User: The target is endoribonuclease YbeY from the Terrabacteria group.

Target sequence: MMLKLTVEFYDDYAPTYKNYRAIFKRIYAKTMKLLDYMTGEFLVEVTITDEERIRALNKEYRAKDAATDVLSFAFNDIKPGHKFKEPFVHLGSIIICVPVAQRQALELGHDARREFKFLFTHGLLHLLGYDHTNEKEEQVMITLQDQIIGKRGGKK

Starting minibinder: SDDDDEDEEEVEEDEKTPEFKEAKAGFDALFAKFKKDLKANPKMSFEDLKKFQRELQKLLNESPARKQAAAKKAMRRTQRAMFTLYVEAVEQR

Co-folded model of the target and the binder:
Amino acid sequence: MMLKLTVEFYDDYAPTYKNYRAIFKRIYAKTMKLLDYMTGEFLVEVTITDEERIRALNKEYRAKDAATDVLSFAFNDIKPGHKFKEPFVHLGSIIICVPVAQRQALELGHDARREFKFLFTHGLLHLLGYDHTNEKEEQVMITLQDQIIGKRGGKK
Amino acid sequence: SDDDDEDEEEVEEDEKTPEFKEAKAGFDALFAKFKKDLKANPKMSFEDLKKFQRELQKLLNESPARKQAAAKKAMRRTQRAMFTLYVEAVEQR
Repeated sequence: MMLKLTVEFYDDYAPTYKNYRAIFKRIYAKTMKLLDYMTGEFLVEVTITDEERIRALNKEYRAKDAATDVLSFAFNDIKPGHKFKEPFVHLGSIIICVPVAQRQALELGHDARREFKFLFTHGLLHLLGYDHTNEKEEQVMITLQDQIIGKRGGKK
Repeated sequence: SDDDDEDEEEVEEDEKTPEFKEAKAGFDALFAKFKKDLKANPKMSFEDLKKFQRELQKLLNESPARKQAAAKKAMRRTQRAMFTLYVEAVEQR
């Protein structure tokens, strides 16, 4: 009857880097409640990593031989609004590239924490079946991200 | 990662229970099959990896309620190990 949310946080980047698990869990709770997931047990895995690892995964997963900011490995082939019947669901894995996130934060004029919040939110929406392959889908994701982490000045 | 056991020693204590060891056996078998399949096909696709993820989920779903906490822990450890090997294989391509 209750909603139980678990974030597993892994640091494959640097042992002394900041641990964002608690911040990600707060975003996760807000996201699941916004999307009307009010009961059940859900797990998301999040890993922070370097450019080399994410580049290899991006090449394999998206056929692009370049580092990227975030990759999402969705374990469920679902559409937005899917209702899970299982008592426990592993949503999948979100992989965030620290150096790319840091550079994007500088370019956008905000701190790294805000950028990690955005990238985690974006990745989580992908695990829940959202995409941005057309203008309508992109607008839905932007609206949800604004509701979860606050409006932005229109930057990507 | 490559941590040497301080927090993992607390997790290791939980992992010594008979309940965890029993739950782990099925996941160990799936991991052995994954390693064999990866060795046979080092260019394993993401879709092939997802098939193993679905087998892990099925094994968890089939676990009795009293074993669910231990099975979840075993599944999480197995999935992490599988993903690590998958990434290593991708990096070698």

Expert: Every structure and every effect on binding described here is predicted by computation, not measured.

User: The first candidate is Q53L. In the binder's helix 3, Q53 rests against target F75. What does leucine do?

Expert: Predicted binding is about the same, so the starting sequence remains the working design. Leucine keeps the F75 contact. Nearby, a hydrogen bond to the target's F88 backbone passes from binder Q57 to N61.

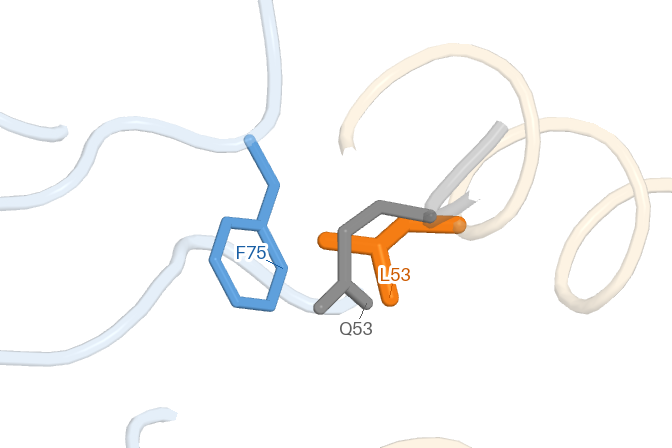
Q53L beside target F75, with the old side chain gray, the new one orange and target residues blue. Each close-up shows one of several predicted models, with close polar atoms joined by dashes; the description keeps to bonds found in a majority of the models.

User: F83, in helix 4, lies against target F73 and I95. How does F83Y fare?

Expert: It is a far poorer predicted binder, and F83 stays. The complex cannot be modelled reliably, so there are no new contacts to interpret. Possibly this hydrophobic patch has no room or hydrogen-bond partner for the added hydroxyl.

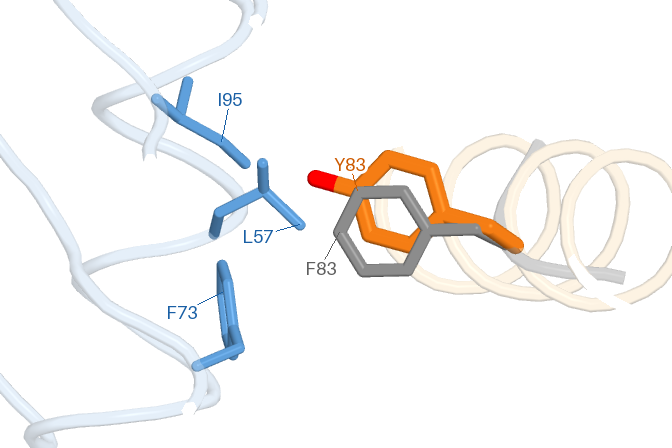
F83Y with target L57, F73 and I95.

User: Further along helix 4, V90 contacts target A56 and E60. What about V90N?

Expert: The calculation disfavors it, so valine is retained. Asparagine still meets E60 but loses A56, and a polar amide is probably a poor partner for that methyl group. A salt bridge appears between binder R54 and target D77, apparently without compensating.

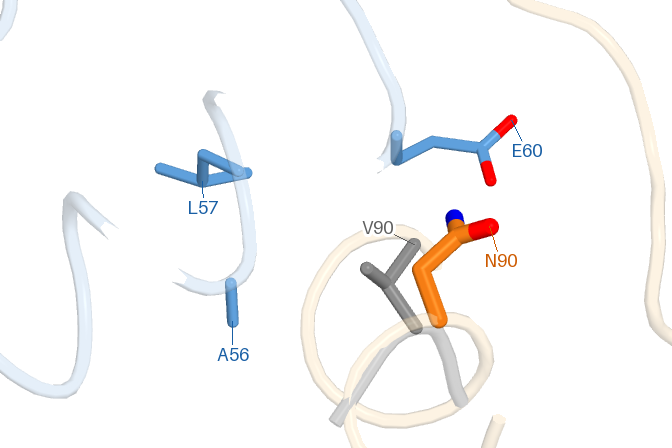
V90N with target A56, L57 and E60.

User: V87, on the same helix, touches target R53 and L57. What happens with V87Y?

Expert: This candidate is a poorer predicted binder and is set aside. Tyrosine reaches target L57, F73 and I95 and hydrogen-bonds to S93, but binder F83 loses its contact with I95. The large ring may be crowding its neighbor.

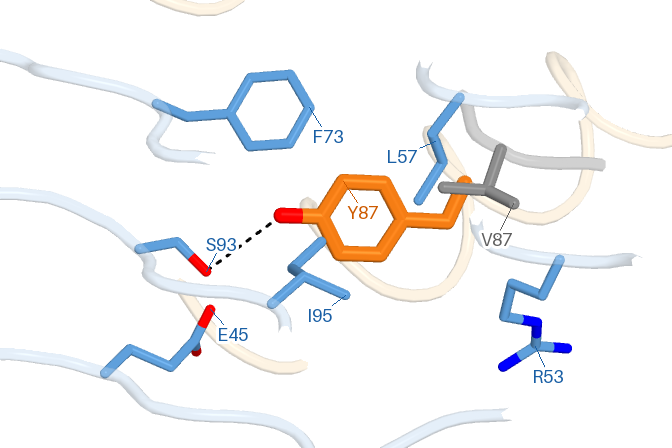
V87Y among target E45, R53, L57, F73, S93 and I95.

User: E91, also in helix 4, only grazes target R53 and A56. And E91M?

Expert: The calculation strongly favors it, and E91M enters the working design. Methionine settles against target E52, R53 and A56. Its flexible, nonpolar chain likely covers the hydrocarbon parts of this target helix, while removing a negative charge near E52 may also help.

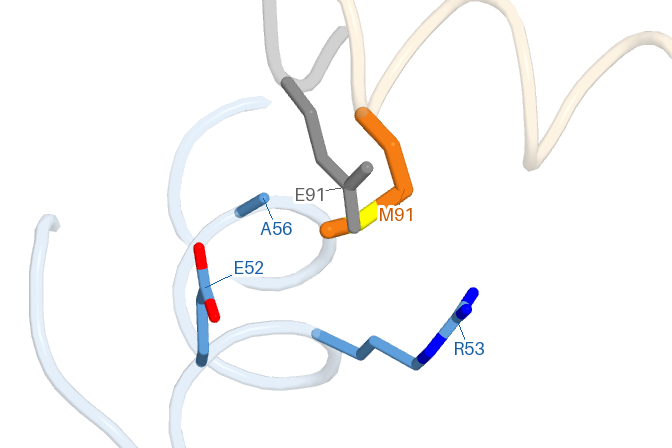
E91M with target E52, R53 and A56.

User: D2, in the binder's N-terminal loop, has no lasting contact with the target. Does D2N matter?

Expert: It comes out level with the working design and is not kept. Asparagine finds no steady partner either. Binder D4 forms a salt bridge with target R21 in this model, with no evident benefit.

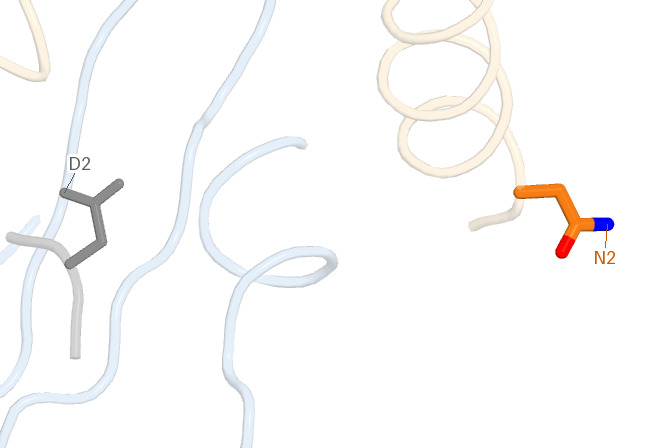
D2N, with the old binder laid onto the new pose and no target residue close enough to draw.

User: S45, in the loop before helix 3, brushes target E60. What does S45N give?

Expert: The calculation has no real preference, so serine stays. Asparagine is just as marginal against E60, suggesting that neither small polar side chain contributes much here.

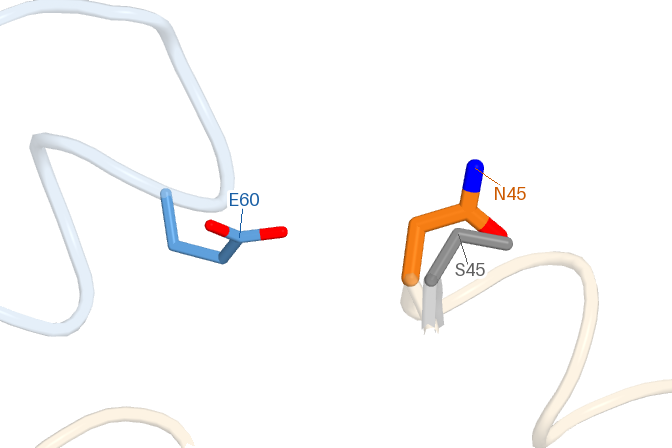
S45N near target E60.

User: Q57, in helix 3, contacts target E86 and hydrogen-bonds to the backbone of F88. How does Q57V compare?

Expert: It is a better predicted binder, making the working design E91M+Q57V. Valine itself only skims target F88 and H90, but binder N61 now lies against P87 and F88 and takes over the backbone hydrogen bond. A few contacts elsewhere lapse, as does a close approach between the negative charges of binder E47 and target D77. The gain may come from this rearrangement more than from valine's own contacts.

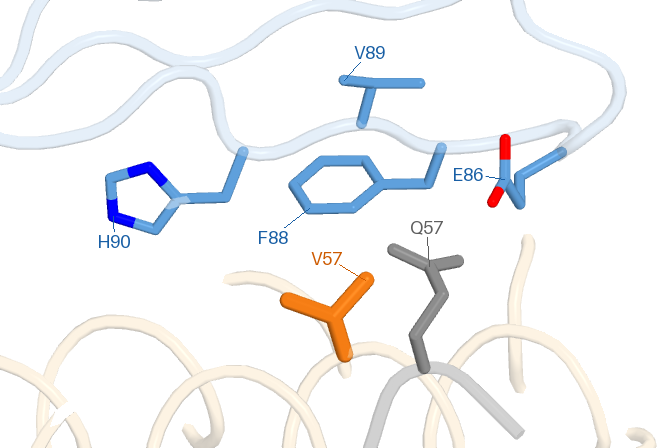
Q57V with target E86, F88, V89 and H90.

User: Q79, in helix 4, leans on target H90 and hydrogen-bonds to it. What about Q79A?

Expert: This replacement is favored by the calculation, and the working design becomes E91M+Q57V+Q79A. Alanine makes only glancing contact with target E45 and H90, while binder F83 gains a contact with target S93. Perhaps glutamine's hydrogen bond does not repay the cost of burying its amide, or the smaller residue lets the helix seat better.

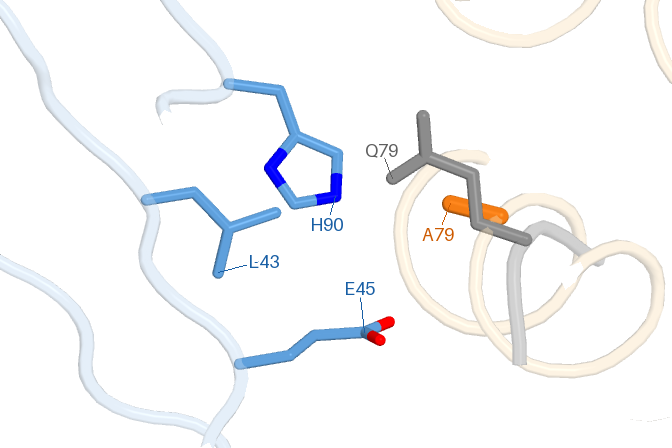
Q79A with target L43, E45 and H90.

User: Back in the N-terminal loop, D4 has a salt bridge with target R21. What follows from D4L?

Expert: Predicted binding hardly moves, and D4 remains. Leucine lies against R21 instead of pairing with its charge. The two interactions may be worth about the same, or this loop may matter little.

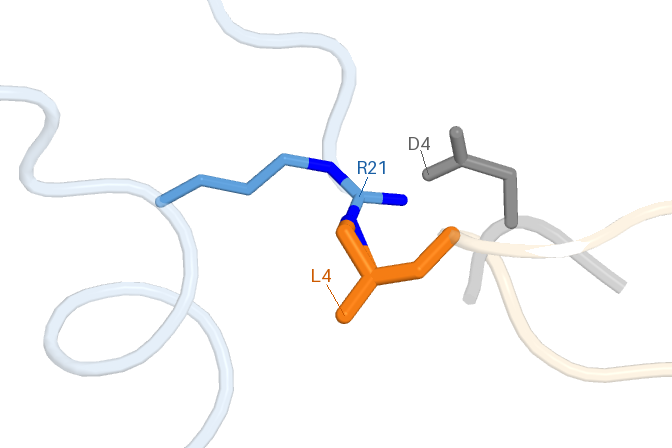
D4L beside target R21.

User: At the binder's other end, R93 forms a salt bridge with target E60. And R93N?

Expert: It is neither favored nor disfavored, so arginine stays. Asparagine scarcely reaches E60. The lost bridge is probably worth little, as is common for charge pairs exposed to water.

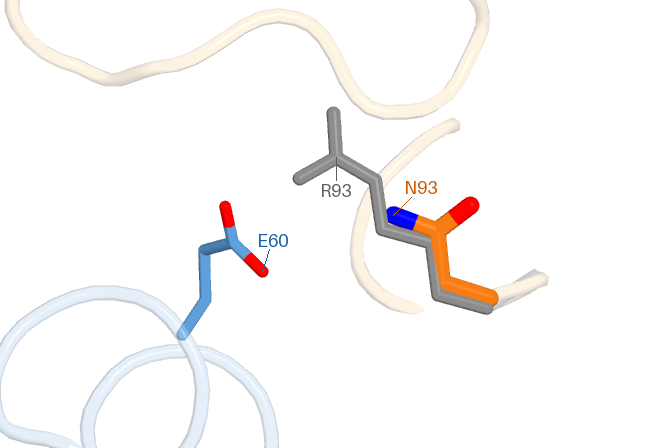
R93N near target E60.

User: K72, in helix 4, rests on target E41 and pairs with its charge, but also sits near the positive target K4. How does K72N do?

Expert: It is about as good a predicted binder, and the working design is unchanged. Asparagine lightly touches target E41 and F88. Losing an attraction and a repulsion together may roughly cancel out.

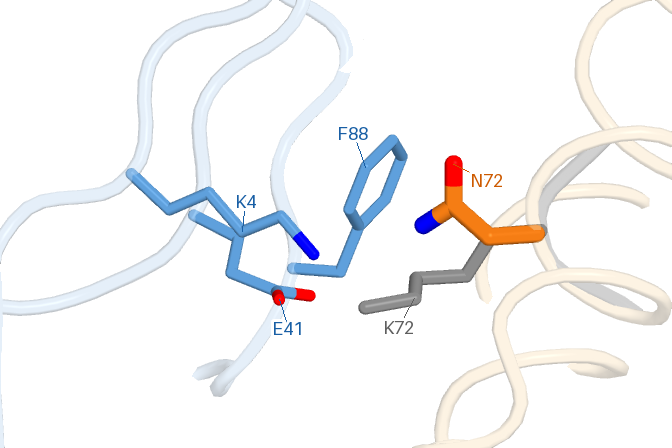
K72N with target K4, E41 and F88.

User: Binder Q53 still lies against target F75. What does Q53A do?

Expert: The calculation sees little difference, and the replacement is not adopted. Even alanine contacts F75, so the part of the side chain nearest the backbone may be enough.

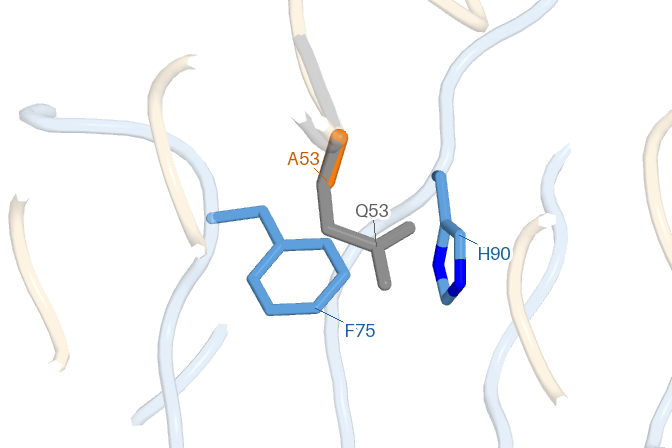
Q53A with target F75 and H90.

User: And Q53M, at that same contact with target F75?

Expert: Again predicted binding holds steady, and glutamine stays. Methionine meets F75, and binder R80 picks up a salt bridge with target E45. With leucine, alanine and methionine all matching glutamine, this position appears tolerant.

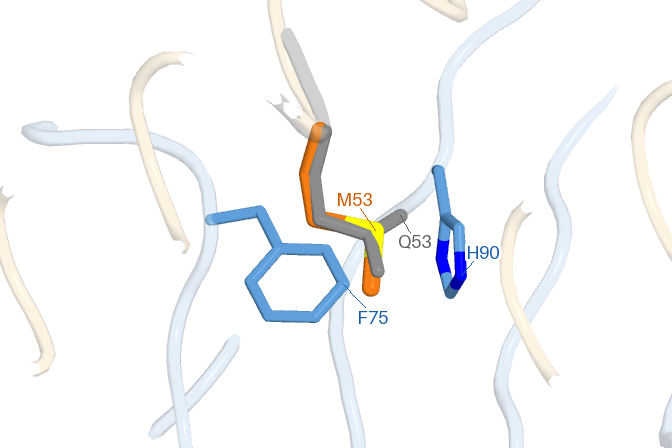
Q53M with target F75 and H90.

User: N61, in helix 3, contacts target P87 and F88 and hydrogen-bonds to the F88 backbone. What happens with N61M?

Expert: The result is a poorer predicted binder, so N61 is retained. Methionine still touches both residues but cannot make that hydrogen bond, and another, from binder R54 to target N76, also disappears. The target backbone here probably needs a polar partner, which binder V57 cannot supply.

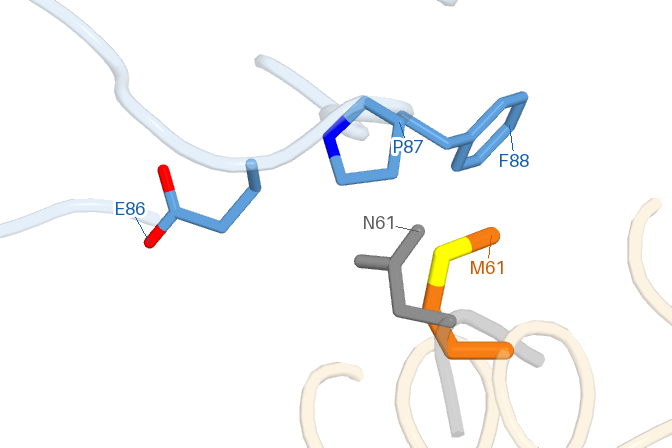
N61M with target E86, P87 and F88.

User: E12, in the binder's helix 1, makes no consistent contact with the target. What about E12A?

Expert: The prediction is essentially unchanged, and glutamate stays. Alanine has no stable contact either, presumably because the position lies outside the interface.

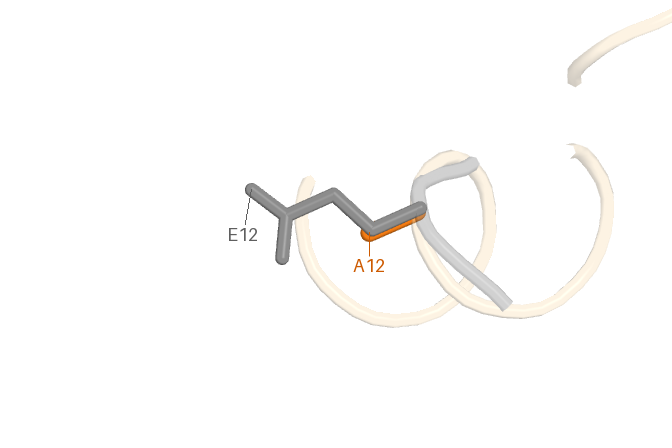
E12A, with no target residue close enough to draw.

User: Which design is best overall?

Expert: E91M+Q57V+Q79A, a far better predicted binder than the start, with a confidently modelled interface.

Its sequence: SDDDDEDEEEVEEDEKTPEFKEAKAGFDALFAKFKKDLKANPKMSFEDLKKFQRELVKLLNESPARKQAAAKKAMRRTARAMFTLYVEAVMQR

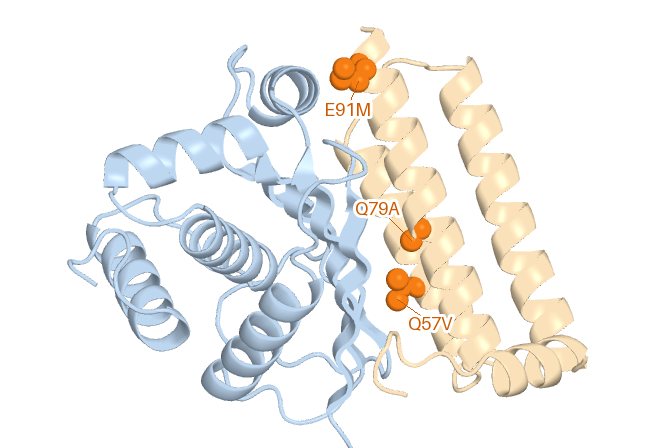
The whole final complex, with the target pale blue, the binder pale orange and the side chains changed by E91M+Q57V+Q79A as orange spheres.

User: What does this target want from a binder?

Expert: The predictions favor a closely fitted nonpolar face on helix 4: binder F83 against target F73, S93 and I95, V87 against target L57, and V90 against target A56, L57 and E60. Extending that face with M91, over target E52 and R53, brings the largest predicted gain. At binder position 79, a small alanine is preferred to glutamine.

Around target F88, the preferred design places the nonpolar binder residues V57, L60 and M75, with the amide of N61 bonding to the target backbone. Binder F46 covers target Y61, F73 and F75, while binder K50, R76 and R80 pair with target D77, E8 and D12, respectively, though no candidate tests those four positions.

The calculation disfavors tyrosine at binder positions 83 and 87, especially 83, as well as asparagine at 90 and methionine at 61. It is largely indifferent to the replacements tried at 2, 4, 12, 45, 53, 72 and 93. Overall, it favors hydrophobic side chains of suitable size and a satisfied target backbone, and gives little weight to the salt bridges at the binder's ends.